Biochemist: The target is KdsC, a bacterial 3-deoxy-D-manno-octulosonate 8-phosphate phosphatase, and the binder is a 70-residue minibinder.

Target: MNTLRWWLLRRRLRSIQLLVLDVDGVLTDGGLWFDAAGQLSKRFDVRDGLGIRLLQQAGLHIAFLSGGQGGATEVRARQLGISHCLVGIKDKPAALTALQNELGMSAAQTAFVGDDLNDLAVRPVVGLLFAPADACRPVRRGADAVLRRRGGHGAVRELAERILQERGRWGRLSRDGWKDRND

Starting binder: GLTQAELKALLRYLIRLLIRADRRYQREGTEESRREKDRLMAAVKAVAEGIDYVIAEAIFKDVEEEEAAQ

Modelled complex:
């Protein structure tokens, strides 16, 4: 049934120009690593990183939208060339709308990946909502598709592959690879 | 030809059959069960092409939820 789900979404997938990502529970597994000094570390998956870079090369805008504190999240955004890293956000729909206005993007051109209850509020302002496999049940039910991979374990990479496949860009990449420094 | 109401009813029916055929293929793994699933997938796609894609997506979601409650 997953094949039919993605086939039915094909026109909406082709329309996406802006992919907005929750961080904790999407780019991470939701784990927080505190040391004795109170320093917070996050674990990111390198597979998601390549997926994001491939989407950027394909012309998509990528943004992070997080209720959590900055620090590790902003470091990760810089590593990936992401200029729109929104942290400490209390009102995700308002922040997302402001970002859409800045970039000239409609709801239909926007996809969001979320994992928890506060992410459902973005539904009216996005064309597509996705959830990692381990997202909370209300988000999984509200999503247009649930990803097979878990947050922080390649969920964003899976979505990137689906988007690239619909744009005819995955076949060449899967045969020939990707050359970050030489192209 | 079929009206939009008839196409939607047919799509709903075919998706239901497809979900059941997919479960059978997952359970049995035979060439016969795979071919039945593939025939139904092709039929679903053909009917869905005649329907607004937002409506076809909603129909699929509704039928999927119905079959999960079985």
């Amino acid at each position: 049934m997953n094949t039919l789900r993605w086939w039915l979404l094909r026109r909406r997938l082709r329309s996406i120009q802006l992919l907005v990502l929750d961080v904790d529970g999407v780019l991470t597994d939701g784990g927080l690593w505190f040391d004795a000094a109170g320093q917070l570390s996050k674990r990111f998956d390198v597979r998601d990183g390549l997926g994001i870079r491939l989407l950027q090369q394909a012309g998509l805008h990528i943004a992070f939208l997080s209720g959590g504190q900055g620090g590790a999240t902003e470091v990760r955004a810089r590593q990936l060339g992401i200029s729109h890293c929104l942290v400490g956000i209390k009102d995700k729909p308002a922040a997302l709308t402001a970002l859409q206005n800045e970039l000239g993007m409609s709801a239909a051109q926007t996809a969001f990946v979320g994992d928890d209850l506060n992410d459902l509020a973005v539904r009216p302002v996005v064309g597509l909502l996705f959830a990692p496999a381990d997202a909370c049940r209300p988000v999984r039910r509200g999503a247009d598709a649930v990803l097979r991979r878990r947050g922080g374990h390649g969920a964003v990479r899976e979505l990137a592959e689906r988007i690239l496949q619909e744009r005819g860009r995955w076949g060449r990449l899967s045969r020939d690879g990707w050359k970050d420094r030489n192209d | 030809g079929l009206t939009q109401a008839e196409l939607k009813a047919l799509l709903r029916y075919l998706i239901r059959l497809l979900i059941r055929a997919d479960r059978r293929y997952q359970r049995e793994g035979t060439e016969e069960s795979r071919r039945e699933k593939d025939r139904l997938m092709a039929a679903v796609k053909a009917v869905a092409e005649g329907i607004d894609y937002v409506i076809a997506e909603a129909i699929f979601k509704d039928v999927e939820e119905e079959e999960a409650a079985q």

Where do they meet?

Structural biologist: Mainly along the target's N-terminal stretch, where hydrophobic M1, L4, W7 and L8 lie among R5, R10, R11 and R12, with target residues R141 to D144 nearby. The binder's three helices all contribute. The structures and effects on binding are a prediction model's presumably sensible guesses, and none is measured.

Biochemist: What does the first step, Y53H+K61R, do?

Structural biologist: Both sit in binder helix 3, where Y53 rests on target R11 and R12, and K61 grazes target R141 and A143. Predicted binding is improved, making this the running best. H53 keeps the same partners, while R61 forms a salt bridge with target D144. That bridge may explain the gain, though neither mutation is tested alone.

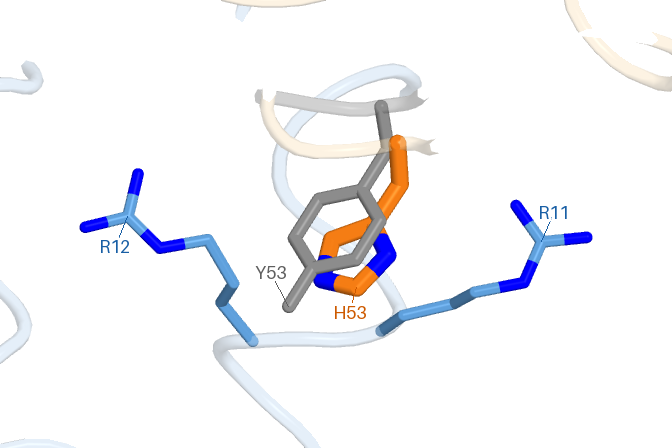
Y53H beside target R11 and R12, with the old side chain gray, the new one orange and target residues blue. Only one of the repeated predictions is pictured each time, with dashes for its possible hydrogen bonds; the text goes by what most predictions agree on, which may be fewer bonds.

Biochemist: Building on that, what about E49Q+E64D?

Structural biologist: E49, in helix 2, lies against target W7 and pairs with target R10 and R11; E64, in helix 3, pairs with target R5. The variant comes out behind in the prediction and is dropped. D64 keeps its salt bridge, but neutral Q49 retains only the tryptophan contact, so the lost charge is the likelier cause.

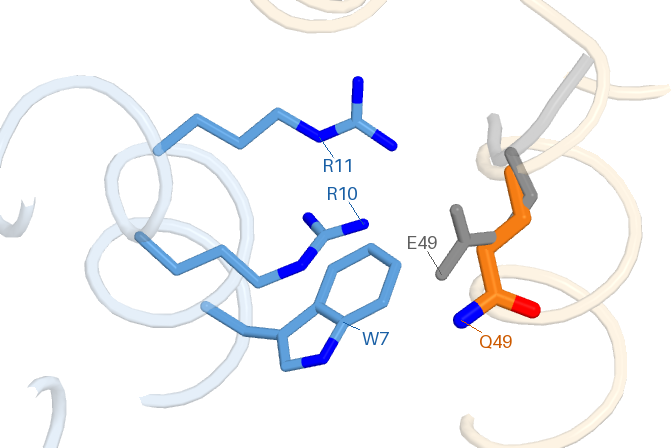
E49Q with target W7, R10 and R11.

Biochemist: And L18S+K45M?

Structural biologist: L18, in helix 1, touches target M1, and K45, in helix 2, lies against target W7. Predicted binding is greatly reduced. The binder cannot be placed reliably, so the new contacts are unknown. Serine may be too small and polar to cover the methionine, but K45M could also contribute.

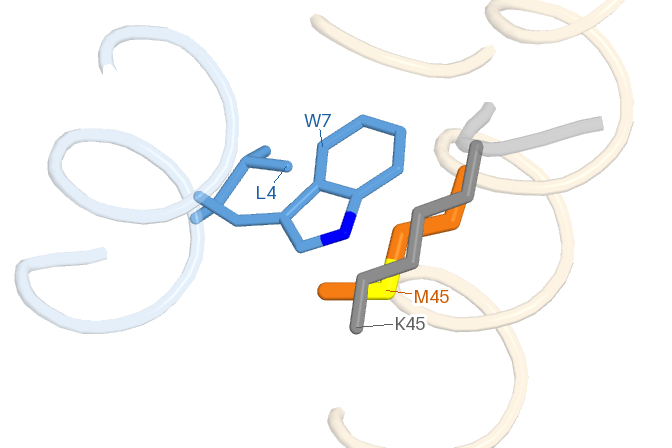
K45M with target L4 and W7.

Biochemist: How does V44W fare?

Structural biologist: V44, in helix 2, sits against target L4. The mutation is predicted to destabilize the complex severely. No trustworthy arrangement emerges; presumably tryptophan is too bulky for a space that suits valine.

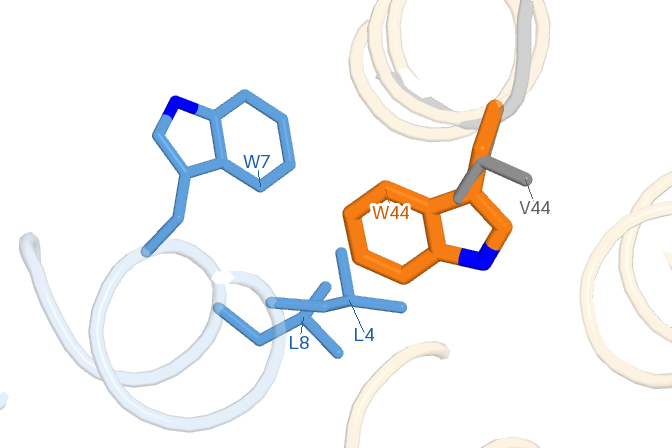
V44W laid onto the earlier design's pose, with target L4, W7 and L8.

Biochemist: What happens with F60R?

Structural biologist: F60, in helix 3, nestles among target M1, L4, R5 and L8. Replacing it is predicted to be highly damaging, and the binding mode becomes uncertain. Arginine probably sacrifices the ring's hydrophobic packing while bringing positive charge near target R5.

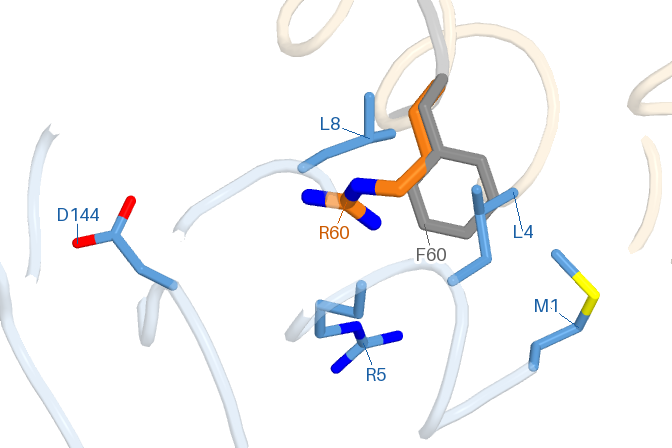
F60R with target M1, L4, R5, L8 and D144.

Biochemist: What about D22L+K45I+H53D+E64D?

Structural biologist: D22, in helix 1, touches target M1 and hydrogen-bonds to its backbone. K45 meets target W7, H53 meets target R11 and R12, and E64 pairs with target R5. This step comes out far behind in the prediction, with no dependable placement. Leucine's side chain cannot make that hydrogen bond, which is one possible cause among several.

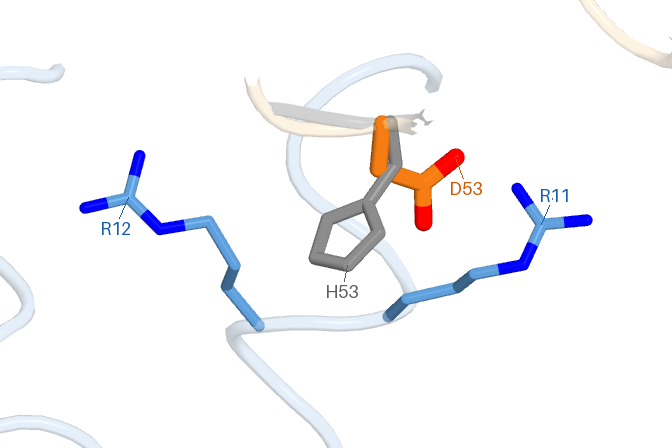
H53D laid onto the earlier design's pose, with target R11 and R12.

Biochemist: And L18R+K45S+E49V+E57S?

Structural biologist: L18 covers target M1, K45 and E49 flank target W7, and E57, in helix 3, touches target L8 and L9. Between them, the glutamates also pair with target R10, R11 and R12. Predicted binding is sharply reduced, and the interface is unresolved. Losing both acids along with nonpolar packing could explain it, though the effects cannot be separated.

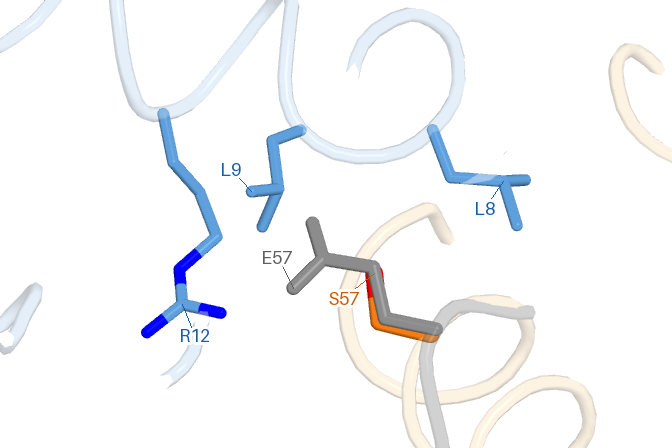
E57S laid onto the earlier design's pose, with target L8, L9 and R12.

Biochemist: What does A48V+E49Y+A56M+F60L do?

Structural biologist: In helix 2, A48 and E49 contact target W7, with E49 also bridging to target R10 and R11. In helix 3, A56 skims target L8, and F60 lies among target M1, L4, R5 and L8. The combination is predicted to be very damaging, leaving no credible docking. Enlarging the alanines may crowd the interface just as the salt bridges and the ring at 60 disappear.

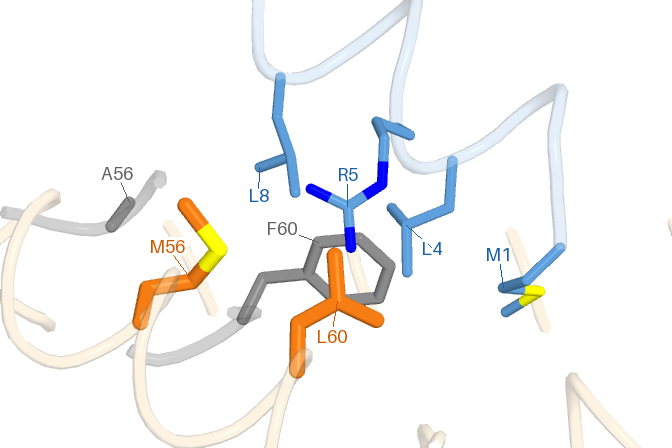
F60L and A56M with target M1, L4, R5 and L8.

Biochemist: How about I51V?

Structural biologist: I51 lies in a binder loop, with no lasting target contact. Predicted binding is essentially unchanged, so the running best still carries only Y53H+K61R. V51 likewise finds no steady partner, and binder I19 loses its contact with target M1 at no evident cost.

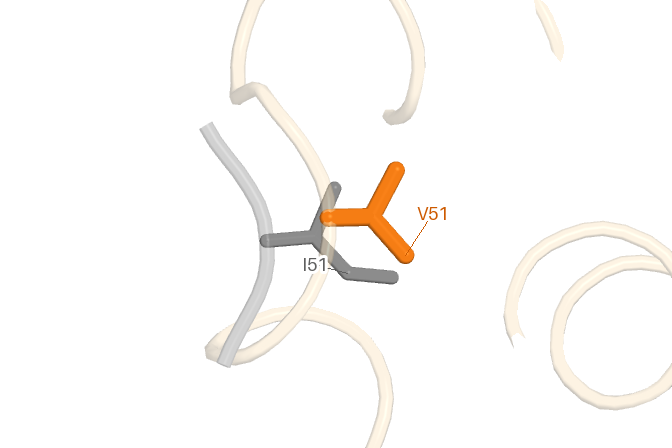
I51V, with no target residue close enough to draw.

Biochemist: And L18Y+D22K+H53R+R61K?

Structural biologist: L18 and D22 hold target M1, H53 rests on target R11 and R12, and R61 pairs with target D144. Together the mutations are predicted to destabilize the complex greatly, and no contacts can be assigned reliably. Added positive charge may be repelled by this arginine-rich site, and the fit around target M1 may suffer too.

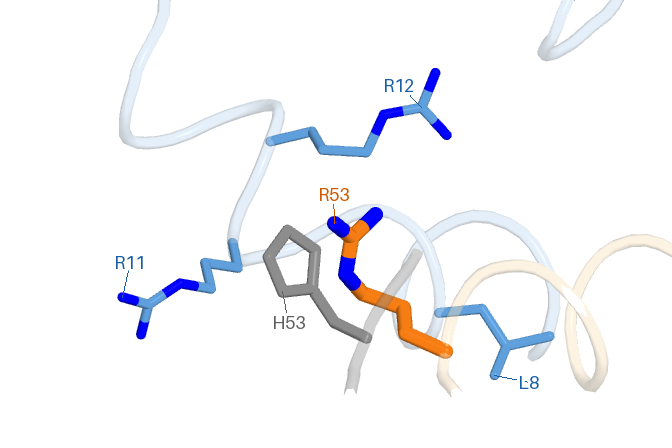
H53R with target L8, R11 and R12.

Biochemist: What comes of E49Q+F60V?

Structural biologist: E49 engages target W7, R10 and R11, while F60 covers the patch around target L4 and L8. The pair falls far behind in the prediction, without a settled binding mode. The earlier variant containing E49Q lost less, which suggests that valine is too small to replace the ring.

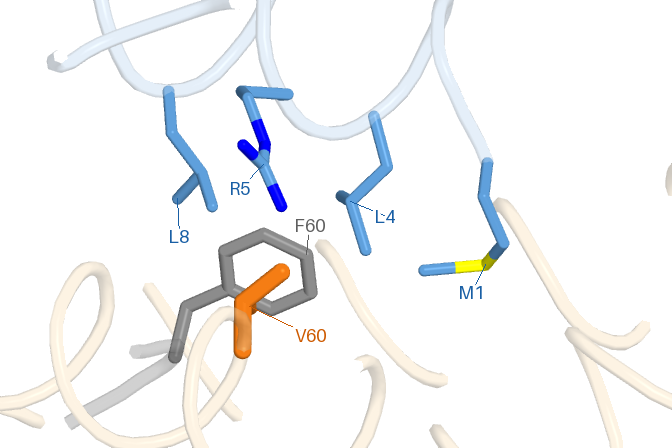
F60V with target M1, L4, R5 and L8.

Biochemist: And A48L+R61T?

Structural biologist: A48 sits against target W7, and R61 bridges to target D144. Predicted binding is much reduced, and the binder's position is uncertain. Leucine may crowd the tryptophan, and threonine cannot form the salt bridge; either or both could matter.

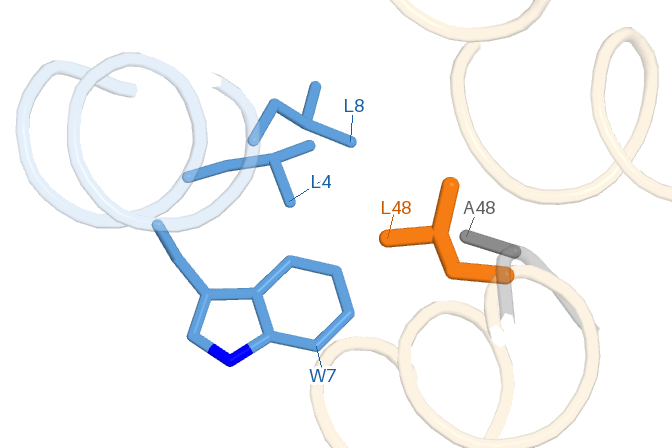
A48L laid onto the earlier design's pose, with target L4, W7 and L8.

Biochemist: What does E65A do?

Structural biologist: E65, in helix 3, has no persistent target contact. The mutation is predicted to be tolerated, without a clear gain, and is not kept. Alanine makes no steady contact either, which probably explains the indifference.

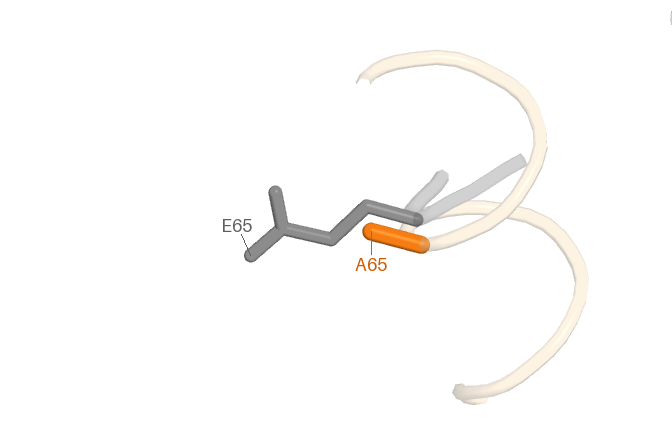
E65A, with no target residue close enough to draw.

Biochemist: How about T3S+E6Q+I51V+V54I?

Structural biologist: Binder T3 and I51 are in loops, E6 is in helix 1 and V54 is in helix 3; none steadily touches the target. The set is predicted to be advantageous, and all four join the running best. Only I54 gains a contact, against target R12. Its extra carbon may supply useful packing, and I51V alone was neutral, but this step doesn't isolate the cause.

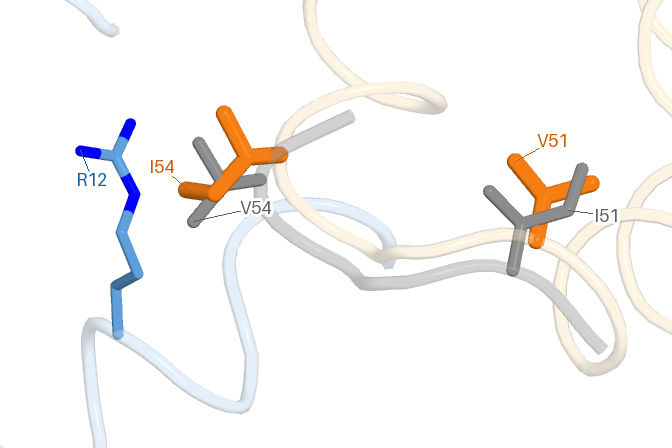
V54I and I51V with target R12.

Biochemist: What about K45Y+I54Y?

Structural biologist: K45 lies along target W7, and I54 against target R12. The variant comes out far behind in the prediction and is discarded. With no reliable structure, I can only suggest that one or both tyrosine rings fit poorly where aliphatic chains sat.

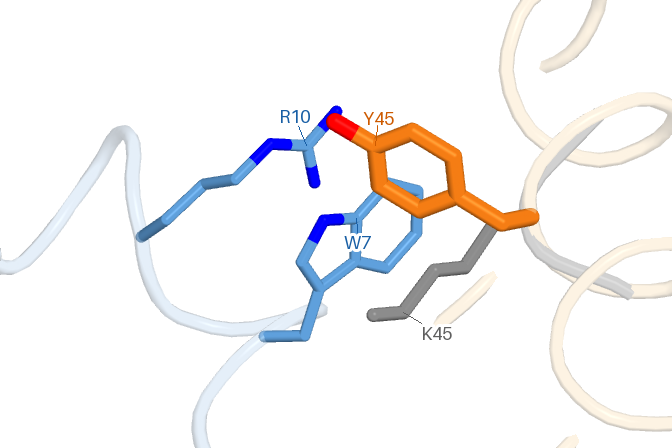
K45Y laid onto the earlier design's pose, with target W7 and R10.

Biochemist: And I19M?

Structural biologist: I19, in helix 1, touches target M1. Predicted binding stays about the same, so isoleucine remains. M19 makes the same contact, suggesting that either hydrophobic chain serves.

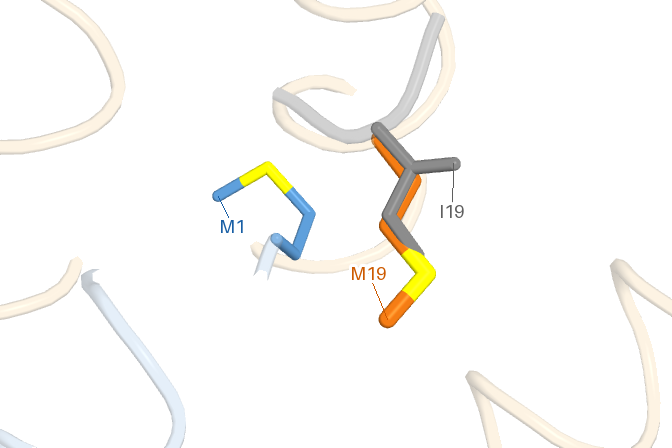
I19M with target M1.

Biochemist: What happens with E57F?

Structural biologist: E57 touches target L8 and pairs with target R12, but also sits near the like-charged target D144. The mutation is predicted to stabilize the complex and is kept. F57 lies against target R5, L8, L9 and D144. Binder R61 gains a hydrogen bond to the backbone of target R141 and trades one like-charged neighbor, target R12, for another, target R5. Broader packing and relief of the repulsion between acids probably outweigh the lost salt bridge.

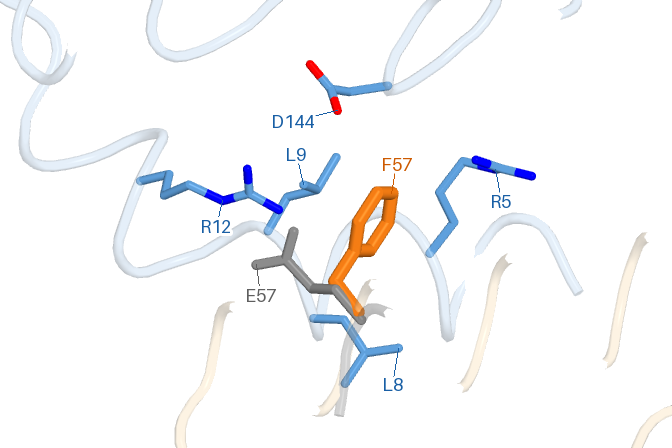
E57F with target R5, L8, L9, R12 and D144.

Biochemist: Which design is best overall?

Structural biologist: The one carrying T3S+E6Q+I51V+Y53H+V54I+E57F+K61R, which comes out far ahead of the start in the prediction and has a confidently modelled interface.

Final binder: GLSQAQLKALLRYLIRLLIRADRRYQREGTEESRREKDRLMAAVKAVAEGVDHIIAFAIFRDVEEEEAAQ

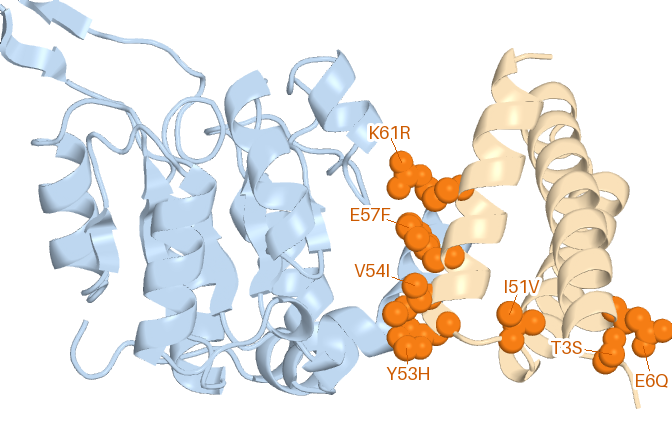
The final complex, with the target pale blue, the binder pale orange and side chains that differ from the start as orange spheres.

Biochemist: So what does this target want from a binder?

Structural biologist: The predictions favor an aromatic center, with binder F57 and F60 covering the patch around target L4, L8 and L9. Beside it, they favor compact V44 and flexible M41 against target L4, and small A48 with K45 against target W7. Target M1 is best met by hydrophobic residues at binder positions 18 and 19, plus a backbone hydrogen bond from D22.

Around the rim, they favor acids at 49, for target R10 and R11, and at 64, for target R5. Binder H53 rests on target R11, while R61 ends up hydrogen-bonded to the backbone of target R141 and A143.

They argue against tryptophan at 44, arginine at 60 and, less directly, an acid near target D144. Shrinking F60, enlarging A48, replacing K45, neutralizing E49 and adding positive charge at 18, 22 or 53 also look unfavorable, though that evidence comes only from combined mutations.